# Editing a nanobody against ClpS

The target was the bacterial ATP-dependent Clp protease adapter protein ClpS.

Target sequence: MSLNEPSIKQRTSSKVEKKEGYPPMYRVVLHNDDYTTMEFVVQILITVFGKSLEKASIIMLNIHKQGKGICGSYTREVAETKVNTVHHLAREQGFPLKSTMEKE

Starting nanobody, numbered sequentially along the chain: QVQLVESGGGMVQPGGSLRLSCAASGFTFSKAIMSWVRRAPGKGPEWVSDILPPRGLTYYADSVKGRFTISRDNAKNTLYLQMNSLKPEDTALYYCVKIGSSTIGAEESWGQGTQVTVSS

Computed backbone of the complex, before any changes:
Amino acid sequence: MSLNEPSIKQRTSSKVEKKEGYPPMYRVVLHNDDYTTMEFVVQILITVFGKSLEKASIIMLNIHKQGKGICGSYTREVAETKVNTVHHLAREQGFPLKSTMEKE
Amino acid sequence: QVQLVESGGGMVQPGGSLRLSCAASGFTFSKAIMSWVRRAPGKGPEWVSDILPPRGLTYYADSVKGRFTISRDNAKNTLYLQMNSLKPEDTALYYCVKIGSSTIGAEESWGQGTQVTVSS
């Protein structure tokens, strides 16, 4: 009986570095609008996305200048939760702030 | 109505310094994010620096970091750009820009610009 499982002796973890088993990542994005305050966006970036004041301010300025800003990269379920949290918090304040997620 | 009037431009040799000023009126200056943007000959606009209200954080393009300093005087409604160690590539028309004071989609207002020329 010939077992051609090359599994243990010469199969190095170097092929694992190609990441076939790692989960796909999603970037979470905030989009510009004419009604959401700059202060609220900074607070969302600090509280939901864990950004420092400095990084939150940069992302807020990118939303203004470029129409959108990338808030972070997460697994699917975490990204979905953050998108939903942003929408919940924004609507509580009457803001139309839109968040999306996209596969990296 | 928003008015932004830049001054302090001129001709200077490489290595020299200039201080630009922007007199602002028609809005609550102390609550506005202010910016300097420049346009070199034959080029599109290039962002230089931002300053957040009221005494806020400052940000710089990599090309000017360490050489330029943005500042504001809210009592005088005036924005400044101190430019040190000037290089020929700093030659441009420099604009004072009001980014906004409230919402992420607020319109920008631009001054007429002041010319900076760095040449030997």
């Amino acid at each position: 009986m010939s077992l051609n499982e090359p599994s243990i002796k010469q199969r190095t973890s170097s092929k694992v570095e190609k990441k076939e088993g790692y989960p796909p990542m999603y970037r979470v994005v905030l989009h510009n609008d004419d009604y959401t305050t700059m202060e609220f966006v900074v607070q969302i970036l600090i509280t939901v996305f864990g950004k420092s004041l400095e990084k939150a301010s940069i992302i807020m300025l990118n939303i203004h200048k470029q129409g959108k800003g990338i808030c972070g990269s997460y697994t699917r379920e975490v990204a979905e939760t953050k998108v939903n949290t942003v929408h919940h918090l924004a609507r509580e304040q009457g803001f139309p702030l839109k968040s999306t997620m996209e596969k990296e | 109505q928003v008015q932004l009037v830049e001054s302090g431009g001129g001709m200077v040799q490489p290595g020299g310094s200039l201080r630009l000023s922007c007199a602002a009126s028609g809005f609550t200056f102390s609550k506005a994010i202010m910016s300097w943007v420049r346009r070199a000959p034959g080029k599109g606009p290039e962002w230089v620096s931002d300053i957040l209200p009221p005494r806020g954080l400052t940000y710089y393009a990599d090309s000017v970091k360490g050489r330029f300093t943005i500042s504001r005087d809210n009592a005088k409604n005036t924005l400044y750009l101190q430019m040190n160690s000037l290089k020929p590539e700093d030659t441009a028309l420099y604009y004072c820009v009001k980014i906004g004071s409230s919402t992420i989609g607020a319109e920008e207002s631009w001054g007429q610009g002041t010319q900076v020329t760095v040449s030997s």

All structures and binding outcomes below were predicted by computation, and none was measured.

## I33→L + T103→I

Predicted affinity fell sharply with I33→L + T103→I. In the starting binder, I33 of CDR1 rested against target M38 and L61, while T103 of CDR3 lay along target D34, Y35 and T36 and hydrogen-bonded to the D34 backbone. The mutant could not be placed reliably. Losing threonine's hydroxyl may have mattered, as may leucine's different branching.

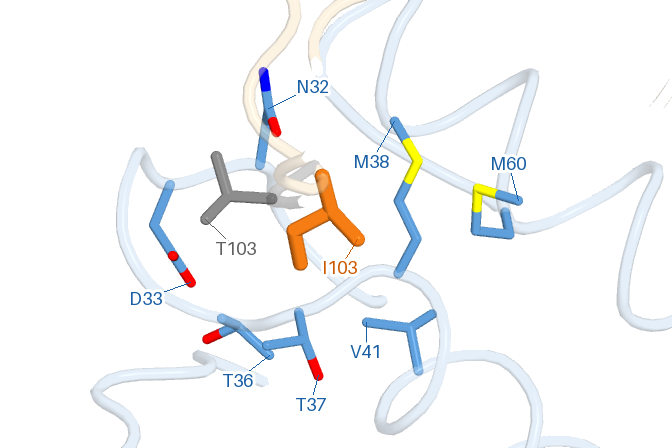
T103→I overlaid on the earlier pose near target T36 and M38, with the old side chain gray, the new one orange and target residues blue. Dashes in these pictures mark polar contacts in a single prediction; the text goes by what most predictions agree on, which may be fewer bonds.

## L52→I + S102→G + T103→E

The modelled interaction became much weaker with L52→I + S102→G + T103→E, and no dependable pose emerged. Binder L52 had only grazed target S57 and L61, and S102 had shared a backbone hydrogen bond with target M38. Glycine may have loosened CDR3, while glutamate at 103 would have brought negative charge beside target D34.

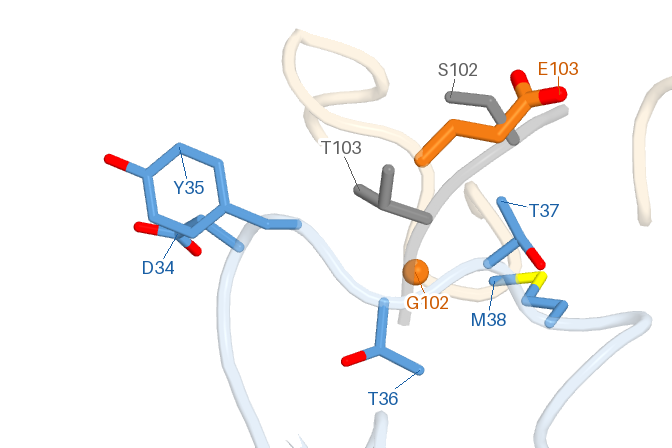
T103→E and S102→G overlaid on the earlier pose, beside target D34 through M38.

## D50→S + I99→P

D50→S + I99→P had a strongly negative predicted effect, leaving the binder's placement uncertain. Binder D50, in CDR2, had touched target L61 and formed a salt bridge with target K65, and binder I99 had leaned on target H64. Serine cannot supply that charge, and proline may have distorted the base of CDR3.

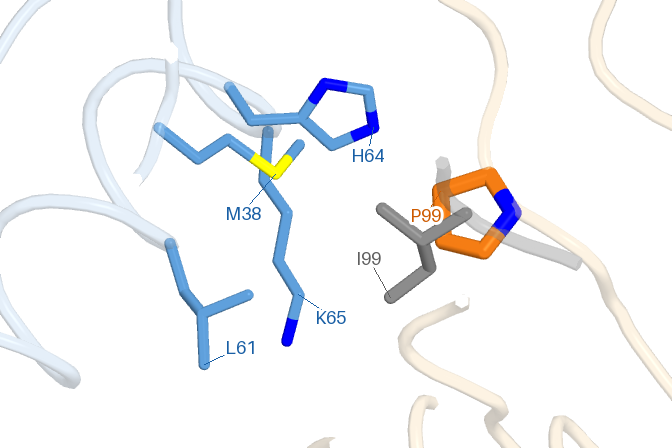
I99→P overlaid on the earlier pose, near target L61, H64 and K65.

## S102→R

Predicted affinity rose with S102→R, which became the best design so far. Arginine kept serine's backbone hydrogen bond to target M38 and added no contact itself. Elsewhere, binder W47 gained contact with target K65 and binder I104 with target I63, while binder Y59 stopped packing against target E54. The benefit may therefore have come indirectly, from a shift in fit.

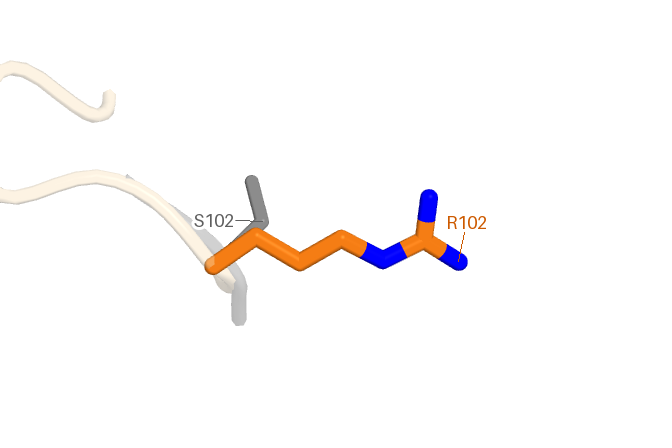
S102→R, with no target residue near enough to draw.

## I99→L + I104→P + G105→S

Against the R102 design, I99→L + I104→P + G105→S greatly weakened the modelled interaction and gave no reliable pose. Binder I104 had nestled among target N32, D33, T36, M38, V41 and I63, its backbone hydrogen-bonding to T36 and H64. Proline lacks a backbone amide hydrogen and could have broken that pairing, though its effect was not isolated.

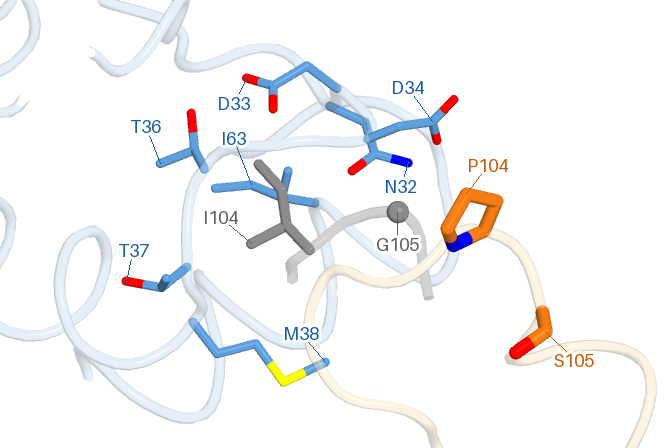
I104→P and G105→S overlaid on the earlier pose, near target N32, D33 and T36.

## R102→D

R102→D sent predicted affinity steeply down. The backbone bond to target M38 survived, but binder W47 lost contact with target K65, and binder E108 lost its hydrogen bond to target H64. Negative charge may be unwelcome on a loop that approaches target D33 and D34.

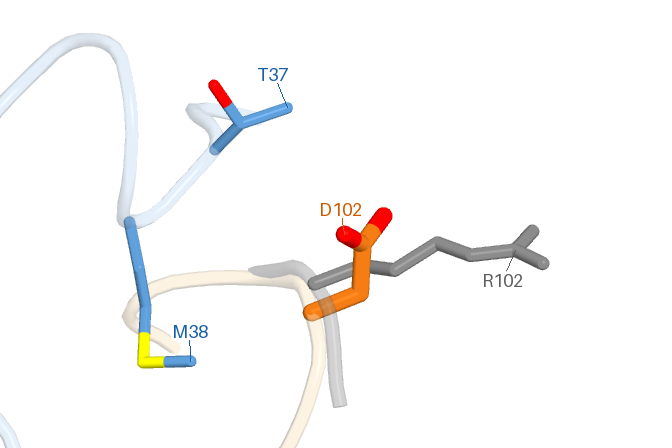
R102→D beside target T37 and M38.

## E108→Y

The predicted effect of E108→Y was strongly negative. Binder E108, late in CDR3, had hydrogen-bonded to target H64, whereas the mutant had no trustworthy placement. A bulky, neutral ring probably could not reproduce the carboxylate's interaction with histidine.

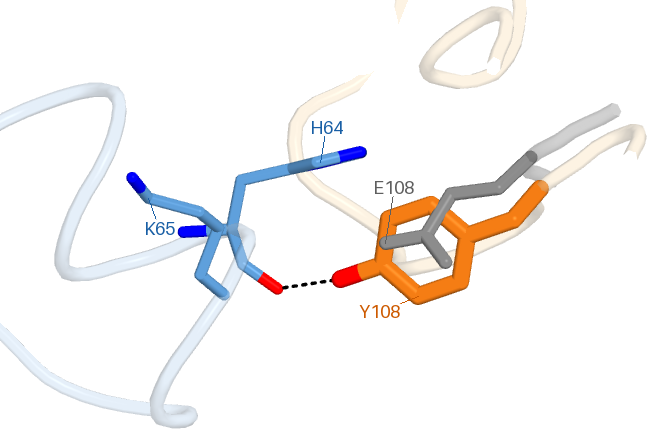
E108→Y beside target H64 and K65.

## G100→R + I104→T + G105→N

With G100→R + I104→T + G105→N, predicted affinity dropped greatly and the pose became uncertain. Binder G100 had just brushed target M38, and the G105 backbone had hydrogen-bonded to target N32 and D33. Replacing the glycines may have crowded the loop, while threonine at 104 offered less hydrophobic surface.

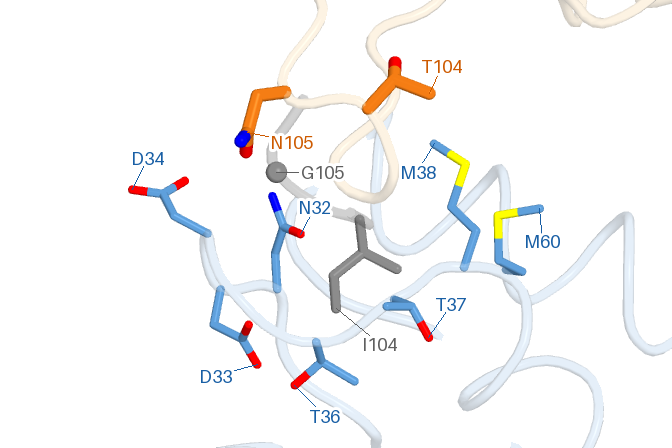
I104→T and G105→N overlaid on the earlier pose, near target N32, D33 and M38.

## I104→L + G105→S + E107→F

I104→L + G105→S + E107→F made the modelled interaction far weaker, with no convincing pose. Binder E107 had made no lasting target contact, so suspicion fell more naturally on 104 and 105, which had gripped the target loop around N32. Even leucine changes isoleucine's shape, and serine restricts a backbone more than glycine does.

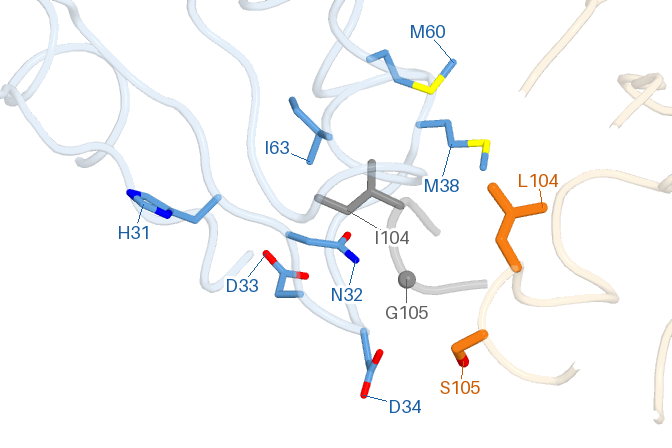
I104→L and G105→S overlaid on the earlier pose, near target N32, M38 and I63.

## D50→E + G100→Y

A large fall in predicted affinity followed D50→E + G100→Y, and the mutant's contacts could not be assigned confidently. Glutamate kept the charge that had paired with target K65, but its extra length may have spoiled the geometry. Alternatively, tyrosine may not have fitted where glycine had skimmed target M38.

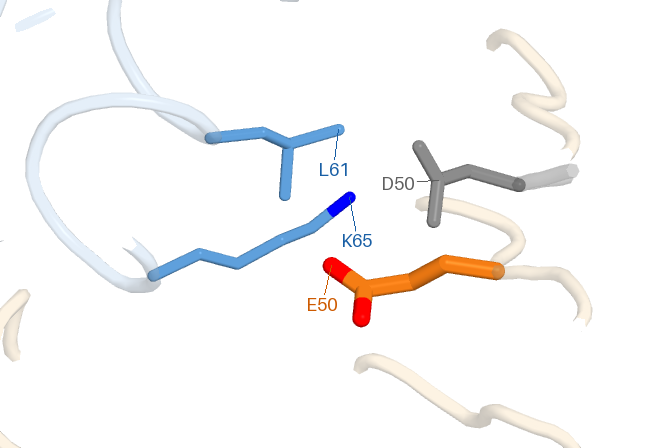
D50→E beside target L61 and K65.

## F29→I + E107→K

F29→I + E107→K had a positive predicted effect, and both edits joined R102 in the best design so far. Neither binder position, 29 in CDR1 or 107 in CDR3, contacted the target steadily before or after, so contacts did not explain the gain. Altered internal packing or a more suitable overall charge were possibilities.

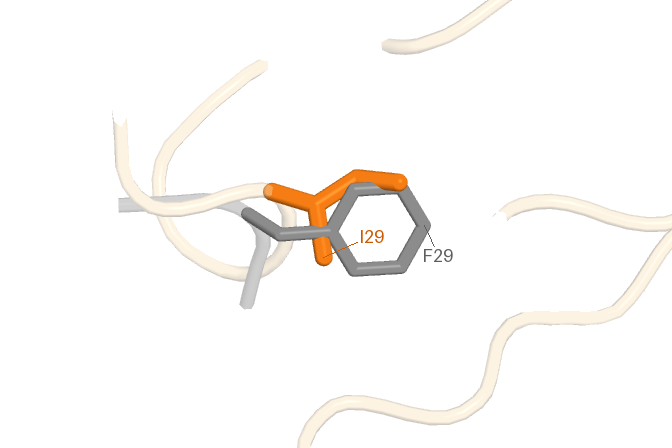
F29→I, with no target residue within drawing range.

## G105→Y

The modelled interaction weakened drastically with G105→Y. Glycine's backbone had hydrogen-bonded to target N32 and D33, but the mutant had no credible pose. This lone edit suggested that CDR3 approached too closely here to admit a ring, or needed glycine's backbone freedom.

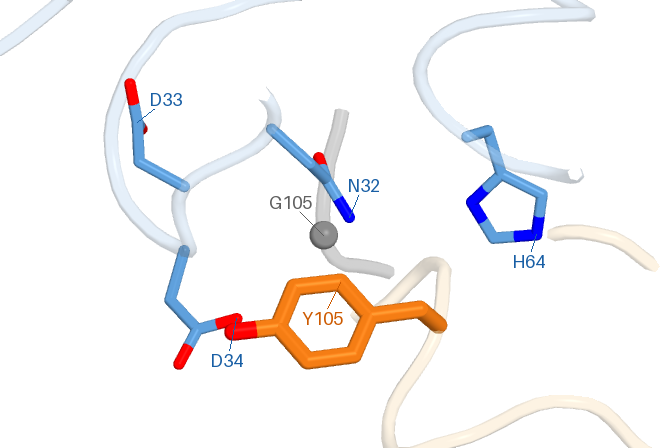
G105→Y overlaid on the earlier pose, near target N32, D33, D34 and H64.

## T103→Y + I104→Y

T103→Y + I104→Y lowered predicted affinity by a wide margin, and no reliable complex emerged. The original binder residues had fitted closely against the target loop around T36, with I104 also reaching target M38 and V41. Adjacent aromatic rings probably demanded too much room.

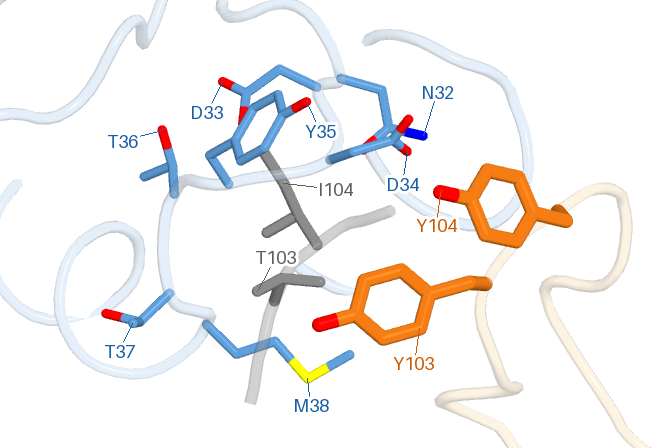
T103→Y and I104→Y overlaid on the earlier pose, along target N32 through M38.

## P54→I + S101→G + R102→P

The modelled interaction grew stronger with P54→I + S101→G + R102→P, and all three were carried forward. In CDR2, I54 made hydrophobic contact with target L53, where proline had had no steady partner. Binder Y59 also showed a hydrogen bond to the target E54 backbone again, as it had at the start.

In CDR3, position 101 still had no lasting contact, and P102 kept the backbone bond to target M38. Proline can accept such a bond through its carbonyl and may have stiffened the loop, but no single edit could be credited.

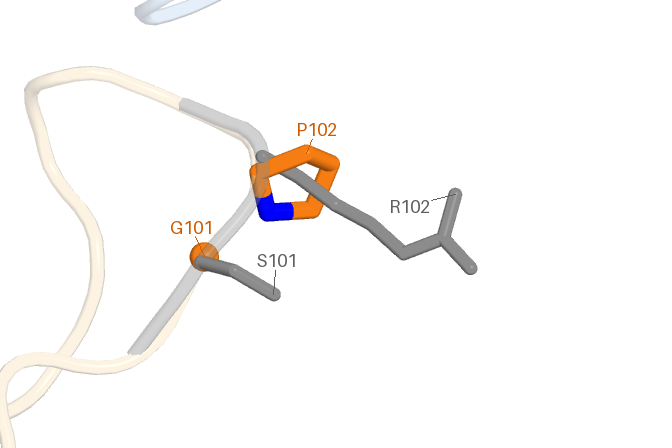
R102→P and S101→G, with no target residue close enough to show.

## D50→I + I104→V

Relative to the new best design so far, D50→I + I104→V was strongly negative in prediction and left the pose unresolved. Isoleucine at 50 removed the charge partner of target K65. Valine at 104 stayed hydrophobic but, being shorter, may have underfilled the space by target M38 and V41.

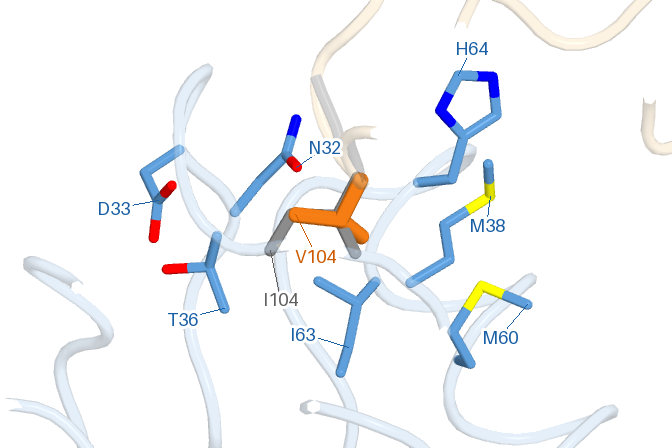
I104→V among target N32, T36, M38 and H64.

## I54→N + R55→Y

Predicted affinity was essentially unchanged by I54→N + R55→Y, and the edits were not kept. Binder I54's contact with target L53 and binder R55's salt bridge with target E54 both vanished, as did binder Y59's packing against target L61. These contacts seemed dispensable, which cautioned against attributing the earlier gain to I54.

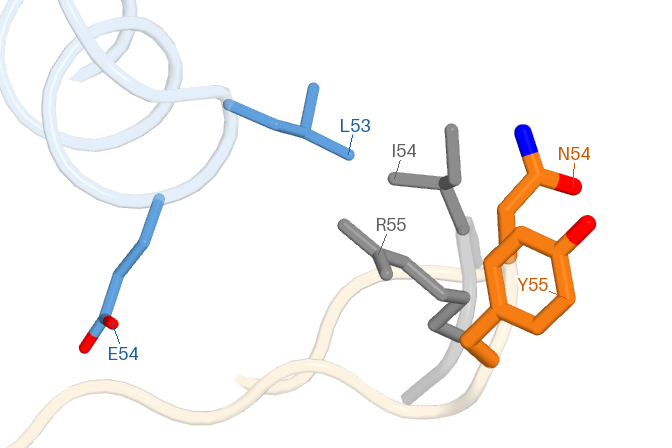
I54→N and R55→Y near target L53 and E54.

## I33→F + Y59→F

I33→F + Y59→F left the modelled interaction much weaker. Binder F33 kept target M38 and L61 and added M60, and binder L52, I99 and I104 also gained contacts. However, F59, lacking a hydroxyl, lost the hydrogen bond to the target E54 backbone, and lay against target E54 and I58 instead of S57, I58 and L61. Binder W47 and D50 lost their packing against target K65 and L61, respectively. The new contacts apparently could not make up for those displaced.

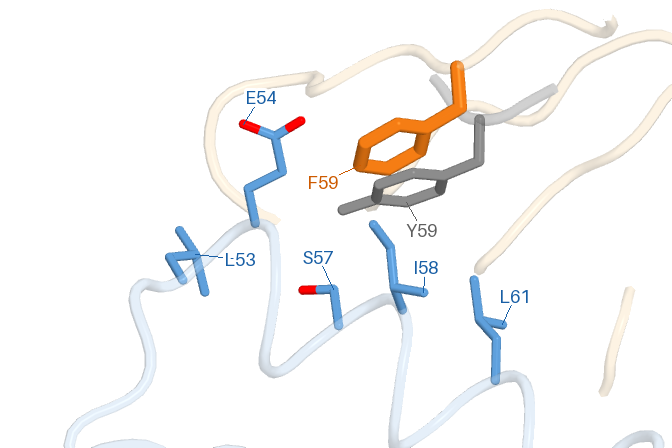
Y59→F beside target E54, S57, I58 and L61.

## E108→Y on the P102 design

In this background, E108→Y again cut predicted affinity sharply. Tyrosine only brushed target H64 and K65, replacing glutamate's hydrogen bond to H64. Binder I33 and L52 gained contacts, but W47 and D50 lost packing and Y59 lost its hydrogen bond, suggesting a disturbance that spread along the target helix.

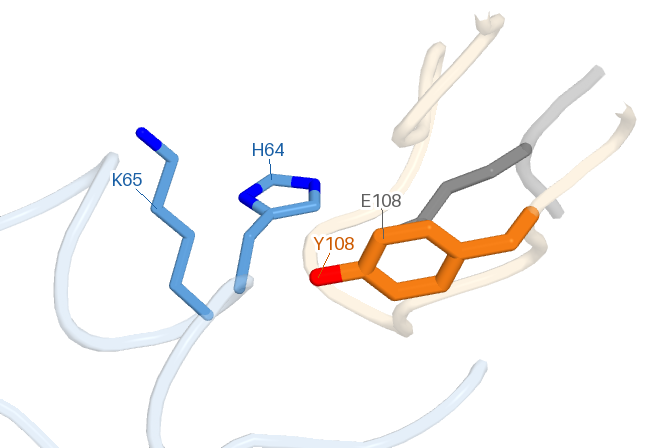
E108→Y near target H64 and K65.

## R55→A + P102→R + I104→K

The predicted effect of R55→A + P102→R + I104→K was heavily negative, with no dependable placement. Arginine at 102 had been tolerated earlier, as had losing binder R55's salt bridge to target E54. The likeliest cause was therefore lysine at 104, bringing charge toward hydrophobic target M38 and V41.

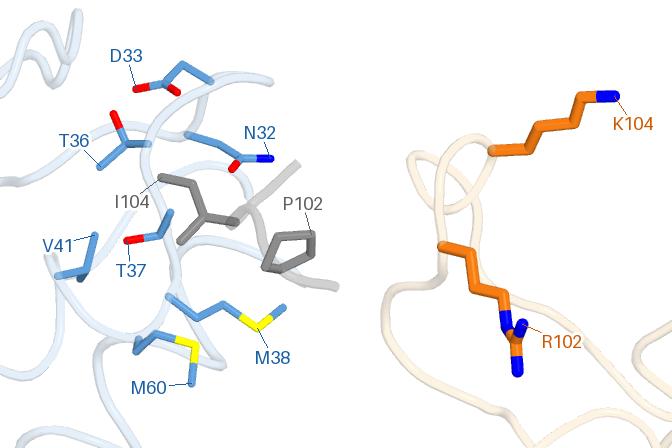
I104→K and P102→R overlaid on the earlier pose, near target T36, M38 and V41.

## The final design and what the predictions favored

The best design overall carried F29→I + P54→I + S101→G + S102→P + E107→K. Its predicted affinity was far above the start's, and its interface was confidently modelled.

Final sequence: QVQLVESGGGMVQPGGSLRLSCAASGFTISKAIMSWVRRAPGKGPEWVSDILPIRGLTYYADSVKGRFTISRDNAKNTLYLQMNSLKPEDTALYYCVKIGGPTIGAKESWGQGTQVTVSS

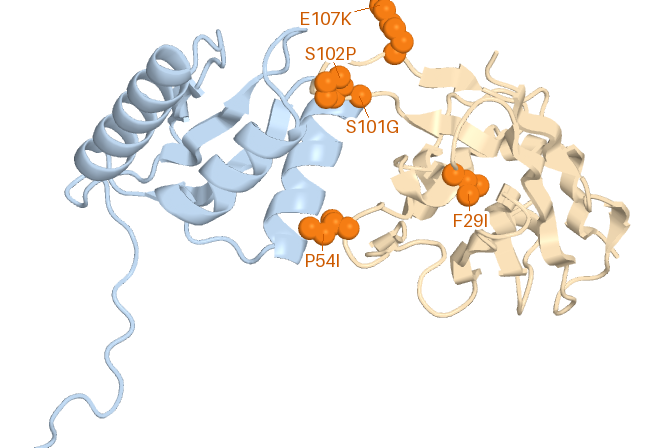
The final complex, with the target pale blue, the binder pale orange and side chains that differ from the start as orange spheres.

The predictions favored a CDR3 whose backbone paired with the target from N32 to M38. That meant a small hydroxyl-bearing threonine at binder position 103, a hydrophobic isoleucine at 104 and glycine at 105. Every mutant altering this stretch fared far worse, although only 105 was edited alone. Position 102 accepted serine, arginine or proline, while aspartate was disfavored.

Along the target helix, the favored binder kept acidic D50 against target K65, hydrogen-bonding E108 against target H64, and the ring and hydroxyl of Y59 by target I58 and E54. Binder I33, W47 and I99 supplied hydrophobic packing.

Predicted gains came from edits around this core, and binder positions 54 and 55 tolerated change. The predictions argued against bulk at 105, charge or altered shape at 104, tyrosine at 108, and trading well-placed polar bonds for extra packing.